The target is an HPr family phosphocarrier protein from Enterocloster.

Target sequence: MLMRQVDLKAMAVRPISISYLIQTANQFDCDIYMMSSRESANVKNYDEMKKVSMNMSPLVFYFKGSDEEEAGERIQRIFTLS

Starting minibinder: MSEKKIKKLAKKIAKLLKKDPEKGIDEFVDVADKENISFMKLAMAALELYDAIKDGGPSPVELYQKMREKYEKKQAQ

Predicted complex (target, then binder):
Amino acid sequence: MLMRQVDLKAMAVRPISISYLIQTANQFDCDIYMMSSRESANVKNYDEMKKVSMNMSPLVFYFKGSDEEEAGERIQRIFTLS
Amino acid sequence: MSEKKIKKLAKKIAKLLKKDPEKGIDEFVDVADKENISFMKLAMAALELYDAIKDGGPSPVELYQKMREKYEKKQAQ
Repeated sequence: MLMRQVDLKAMAVRPISISYLIQTANQFDCDIYMMSSRESANVKNYDEMKKVSMNMSPLVFYFKGSDEEEAGERIQRIFTLS
Repeated sequence: MSEKKIKKLAKKIAKLLKKDPEKGIDEFVDVADKENISFMKLAMAALELYDAIKDGGPSPVELYQKMREKYEKKQAQ
């Protein structure tokens, strides 16, 4: 199991598409949940994700499965300023 | 607050979450409040340890949400 807190500074400069995040998450077999102080959603589930605000800090991702480390690195890279 | 102290408190909470989830949630909220520890810092430490020792029982996501609900309710009093 991994939990990764992401830096939301990138969201102010480069808004992150919910569709892109869902598409990325679906490339992995592990369970992936996004958790904020008020909401959580299965990142692979569009209906859950469309109801979530991604602009509330802190934002934490949960990963559980065989490819959890790879998924965690990939998701965290989406939120990394380059 | 030292990372060593937080890890020790998190270990106690994780063991209690395994034994009795509702009591573990109450202990988490009490410790976070009494020790003035960030909800997120204590929750991440406790749930990582809980997941490593659990044998069935609630998922870490479910426990996270219950801990958040009770913590916010206590803060509103």

All structures and binding effects described here come from computation, not from measurement.

What does Asp51Val + Val61Leu + Gln65Glu + Arg68Gln do to the starting binder?

Prediction: Computed binding goes down sharply, and the mutant has no reliable placement on the target. In the starting design, Asp51 on helix 3 forms a salt bridge with target Lys64, which valine cannot do. On helix 4, Val61 sits against the target's Tyr33, Met35 and Tyr62, where leucine may fit less well. The starting sequence remains the working design.

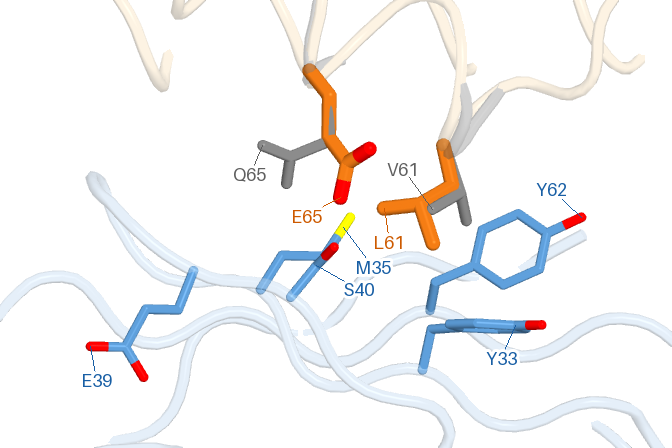
Val61Leu and Gln65Glu, overlaid on the earlier pose near target Tyr33, Met35, Ser40 and Tyr62, with old side chains gray, new ones orange and target residues blue. These views use one predicted model apiece and draw its polar contacts as dashes; the text counts only contacts that most of the models share.

How does the binder fare with Met44Val + Asp51Glu + Tyr64Phe + Arg68His?

Prediction: The effect is negative, with an uncertain pose, so nothing is kept. Binder Met44 lies against target Met3, and the shorter valine may not reach it. Binder Tyr64 and Arg68, which touch target Met35 and Ser37, change too, so the cause is unclear.

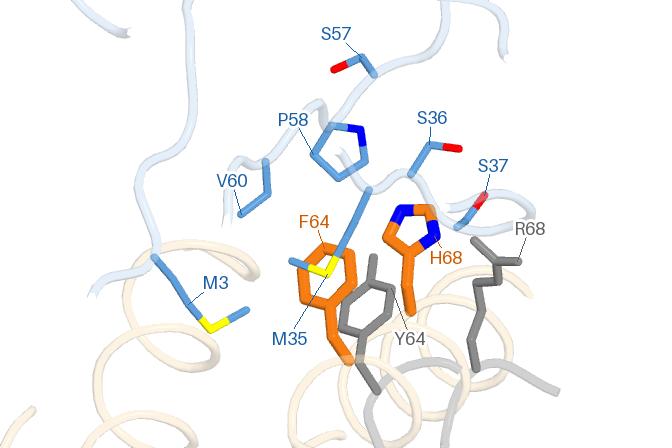
Tyr64Phe and Arg68His near target Met35, Ser36 and Ser37.

What follows from Leu47Val + Gln65Arg + Arg68Tyr + Glu72Tyr?

Prediction: These changes greatly impair computed binding and are dropped. No dependable complex emerges. Shortening binder Leu47 could weaken its contact with target Met3, while the new arginine and tyrosines may be awkward neighbours for the target's Ser37 loop and Ser40.

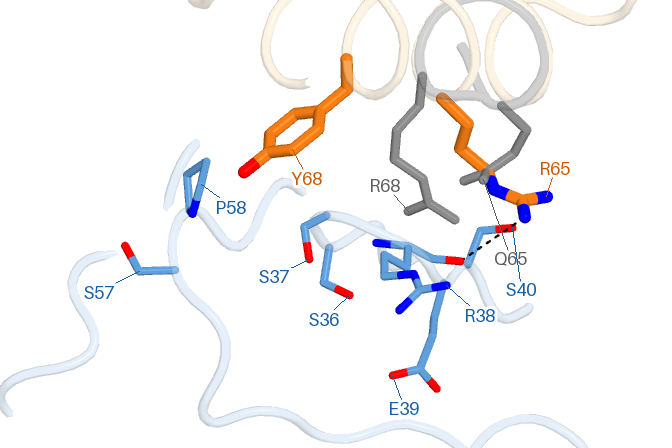
Arg68Tyr and Gln65Arg beside target Ser37, Arg38, Glu39 and Ser40.

What is the effect of Met40Gln + Met44Arg + Gln65Gly + Glu72Val?

Prediction: Computed binding goes down, the pose is doubtful, and the working design stands. The binder's two methionines cover a nonpolar patch made of target Met3, Pro58 and Val60, which probably suits polar replacements poorly. Glycine may also loosen helix 4.

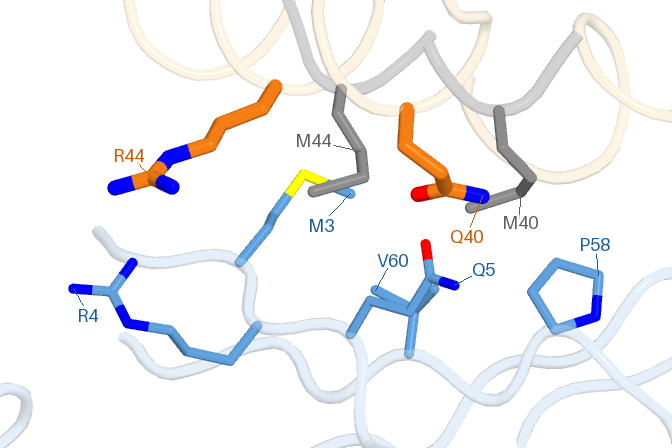
Met40Gln and Met44Arg facing target Met3, Gln5, Pro58 and Val60.

Where does Glu3Lys + Asp51Glu + Ile53Val + Tyr64Phe leave the binder?

Prediction: This mutant is predicted to impair binding and is set aside without a trustworthy pose. Binder Glu3 and Ile53 have no consistent contact with the target, and the two interface changes are conservative. The contacts do not explain the loss.

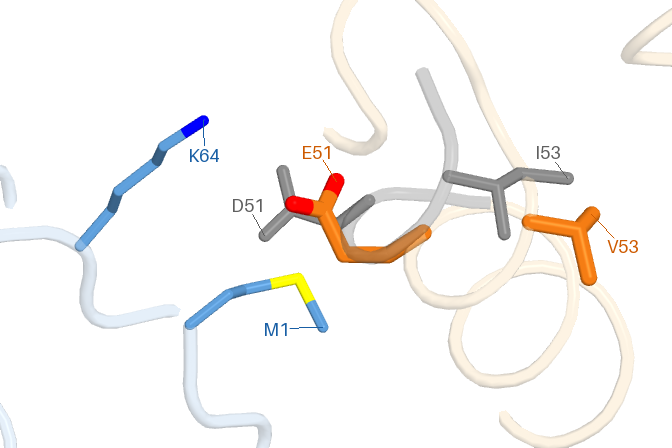
Asp51Glu and Ile53Val, with target Met1 and Lys64.

What happens with Val61Glu + Gln65Glu + Arg68Lys + Lys74Tyr?

Prediction: The effect is strongly negative, so the changes are discarded. The binder finds no clear placement. A plausible cause is the charge at binder position 61, since burying a carboxylate against target Tyr33, Met35 and Tyr62 would strip it of water.

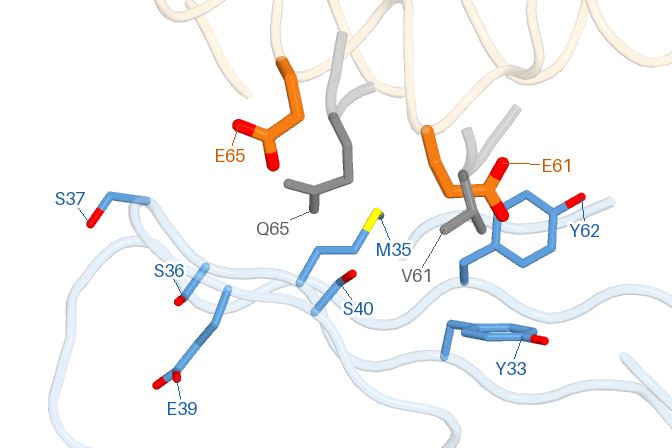
Val61Glu and Gln65Glu near target Tyr33, Met35, Ser40 and Tyr62.

How does Met40Leu + Asp51Ile + Tyr64Asn compare with the working design?

Prediction: Computed binding falls a long way, and the working design is unchanged. The pose is unreliable, but the chemistry suggests two costs. Isoleucine cannot pair with target Lys64, and asparagine offers target Met35 much less surface than an aromatic ring does.

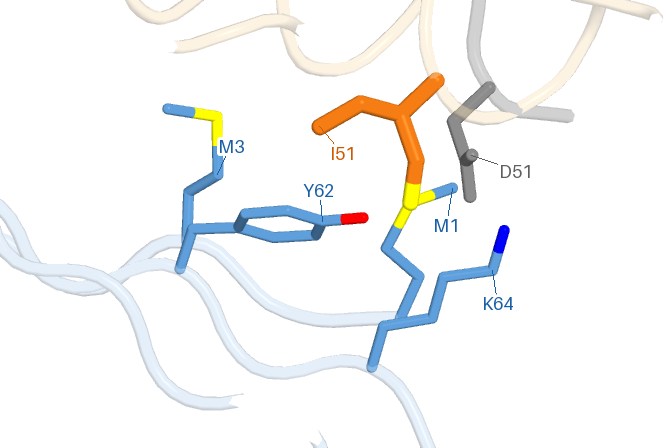
Asp51Ile beside target Met1, Met3, Tyr62 and Lys64.

What comes of Asp51Glu + Tyr64Trp + Arg68Gln + Glu72Gln?

Prediction: The set is predicted to improve binding greatly, and this mutant becomes the working design. Binder Glu51 keeps the contact with target Met1 and the salt bridge to target Lys64. Where tyrosine lay against target Met35, the larger Trp64 also reaches target Ser36 and Val60, and its ring NH can supply the new hydrogen bond to the Ser36 backbone.

The binder's Arg68 only rested on target Ser37, whereas Gln68 hydrogen-bonds to the backbone of target Ser36 and Glu39. Binder Glu72 scarcely met the loop, but Gln72 bonds to the target's Ser37 backbone and lies against its Arg38. Amides both donate and accept hydrogen bonds, which suits exposed backbone.

Binder Phe39 and Met40 also gain contacts with this loop, while Val61 loses target Met35 and Gln65 no longer packs against target Ser40. A better hold on the loop probably explains the gain, although no single change can be credited. Asp51Glu and Arg68Gln both appeared in earlier mutants that fared poorly.

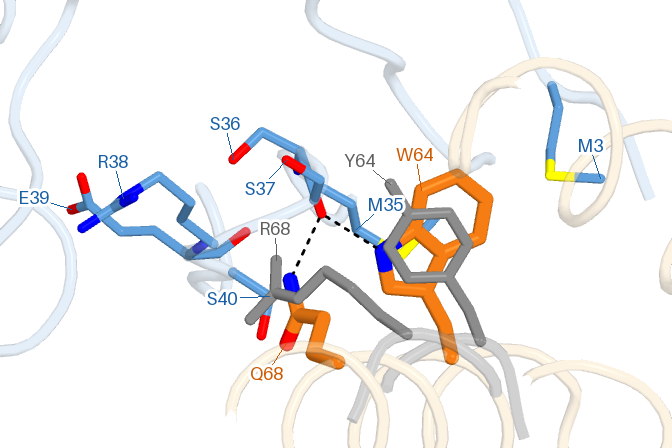
Arg68Gln and Tyr64Trp with target Met35, Ser36, Ser37 and Glu39.

With that as the base, what does Met40Ile + Glu48Lys + Gln75Leu do?

Prediction: Computed binding goes up, and all three changes enter the working design. Binder Ile40 keeps methionine's contacts with target Ser36, Pro58 and Val60 but gives up Ser37 and Leu59. Binder Lys48 only grazes target Met1 and Met3, whereas glutamate rested on Met3, which binder Leu47 now contacts. Position 75 stays clear of the target. The contacts offer no obvious reason for the gain.

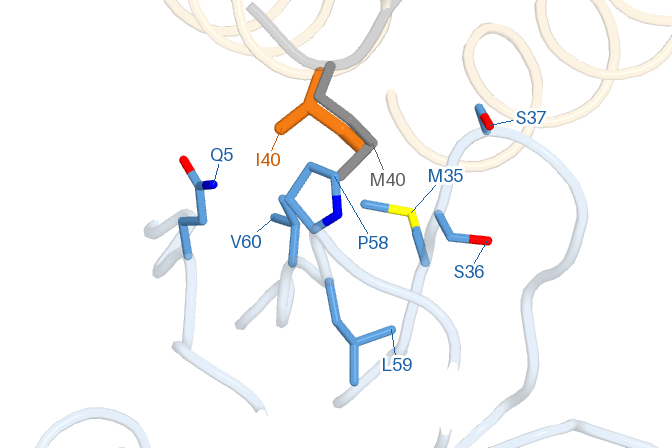
Met40Ile among target Ser36, Pro58, Leu59 and Val60.

How does the design respond to Phe39Met + Ile40Tyr + Val61Trp + Trp64Met?

Prediction: The effect is heavily negative, no convincing pose remains, and the mutant is dropped. Large rings at binder positions 40 and 61 may crowd the target's Pro58 and Val60 patch and its two tyrosines. A methionine side chain also cannot reproduce the bond from binder Trp64 to the target's Ser36 backbone.

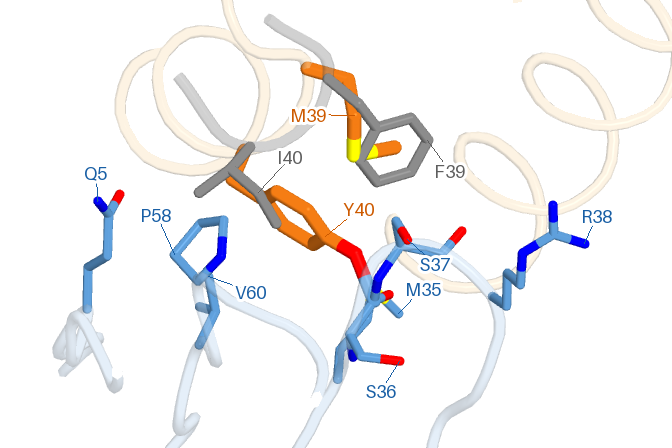
Ile40Tyr and Phe39Met near target Ser36, Ser37, Pro58 and Val60.

What results from Ile40Phe + Val61Glu + Trp64Phe?

Prediction: Computed binding drops steeply and the pose is uncertain, so none is kept. Phenylalanine at binder position 64 is aromatic but lacks tryptophan's reach and hydrogen-bond donor. Glutamate again brings charge toward target Tyr33 and Tyr62, and a ring at binder position 40 may be too bulky.

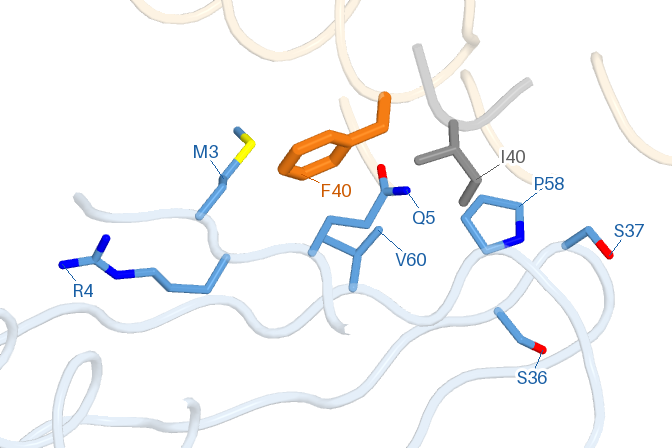
Ile40Phe facing target Ser36, Pro58 and Val60.

How does Ile40Met + Lys48Glu + Val61Glu + Gln68Lys fare?

Prediction: It severely impairs computed binding, has no dependable placement, and is set aside. The first two changes restore residues present in the previous working design, so suspicion falls on the others. Glu61 puts charge against the target's tyrosines, and lysine cannot match the donor and acceptor pair that binder Gln68 offers the loop.

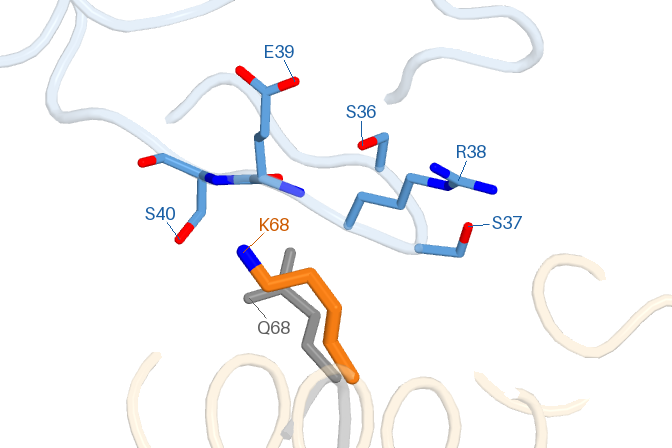
Gln68Lys, overlaid on the earlier pose beside target Ser36, Ser37 and Glu39.

What does Phe28Leu + Trp64Phe + Gln68Lys + Gln72Glu bring about?

Prediction: The effect is negative and large, and the working design stays. All three binder side chains that bond to the backbone of the target's Ser36 to Glu39 loop are replaced, which may be why no firm pose is found. Binder Phe28, on helix 2, has no regular target contact but could matter to the fold.

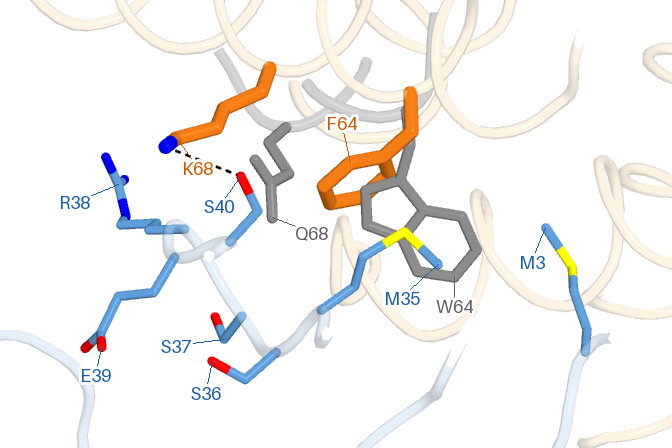
Gln68Lys and Trp64Phe near target Met35, Ser36, Ser37 and Glu39.

What happens to binding with Ile40Gln + Val61Asn + Gln68Leu?

Prediction: Computed binding goes far down, with an unreliable pose, and the changes are left behind. They reverse the interface's pattern of polarity, a likely mismatch. Amides now face target Pro58, Val60, Tyr33 and Tyr62, while a leucine side chain has no hydrogen bonds to offer the loop.

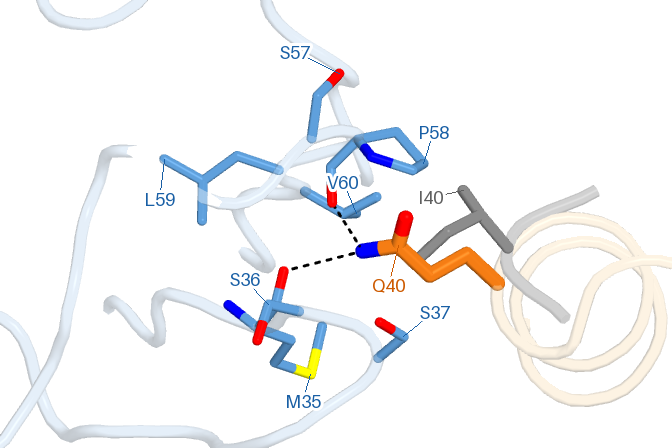
Ile40Gln near target Ser36, Pro58 and Val60.

What is the outcome of Phe39Tyr + Leu47Ala + Trp64Phe + Gln72Asn?

Prediction: The combination is predicted to impair binding badly and is not adopted. Its placement is unclear. Binder Leu47 and Trp64 both touch target Met3, so shrinking them could leave it poorly covered. Asparagine at binder position 72 keeps the amide but may fall short of the target's Ser37 backbone.

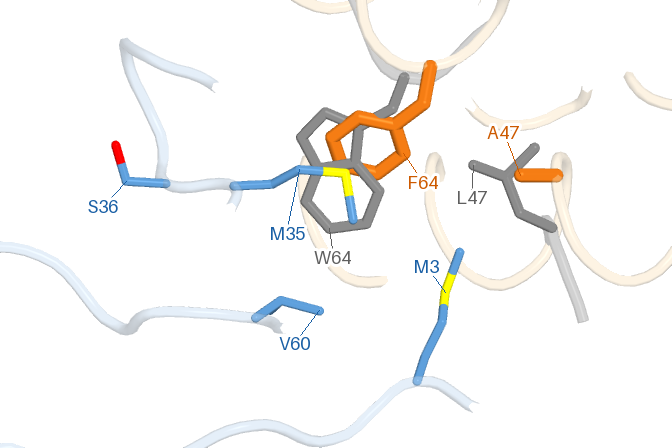
Trp64Phe and Leu47Ala with target Met3, Met35, Ser36 and Val60.

How does Ile40Val + Gln68Lys + Gln72Tyr turn out?

Prediction: Computed binding goes down markedly, so the working design is retained. Binder Val40 touches target Ser37 but loses Val60. Binder Lys68 lies against target Ser37 and Arg38, close to a like charge, without glutamine's backbone bonds to Ser36 and Glu39. Binder Tyr72 hydrogen-bonds to target Ser37 and Arg38, apparently too little to compensate. Elsewhere, binder Lys48 gains target Met3, and binder Pro60 loses target Met1.

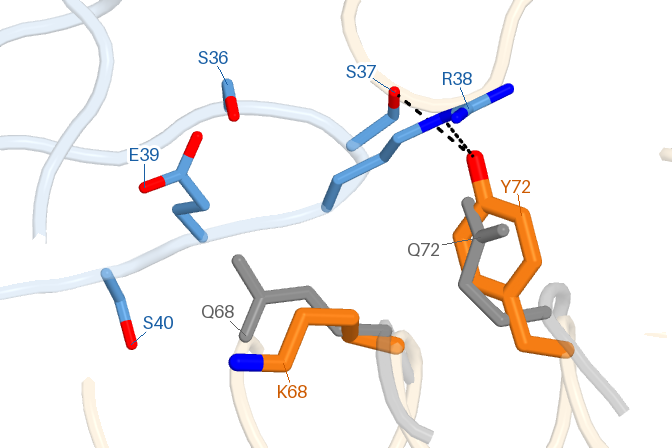
Gln68Lys and Gln72Tyr beside target Ser36, Ser37, Arg38 and Glu39.

The best design overall carries Met40Ile + Glu48Lys + Asp51Glu + Tyr64Trp + Arg68Gln + Glu72Gln + Gln75Leu. It has a confidently modelled interface and is predicted to bind far better than the starting binder.

Final sequence: MSEKKIKKLAKKIAKLLKKDPEKGIDEFVDVADKENISFIKLAMAALKLYEAIKDGGPSPVELWQKMQEKYQKKLAQ

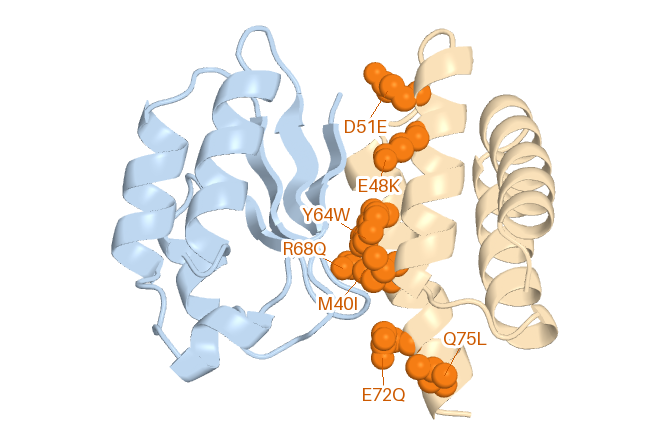
The final complex, with the target pale blue, the binder pale orange and side chains that differ from the start as orange spheres.

The predictions favor nonpolar cover for the target's sheet and hydrogen bonds to the neighbouring loop. On the sheet side, binder Ile40, Met44 and Leu47 cover target Pro58, Val60 and Met3. Binder Pro60 and the compact Val61 meet the target's tyrosines, and an acid at binder position 51 pairs with target Lys64. At the loop, binder Trp64 combines broad packing with a backbone hydrogen bond, Gln68 and Gln72 add further backbone bonds, and Phe39 rests on target Ser37. Nearby, binder Gln65 bonds to target Ser40.

The predictions disfavor polar or aromatic side chains at binder position 40, charge, polarity or extra bulk at 61, shorter side chains at 44 and 47, nonpolar ones at 51, and replacing Trp64, Gln68 or Gln72. Every mutant combined several changes, so each preference is an inference from groups of changes.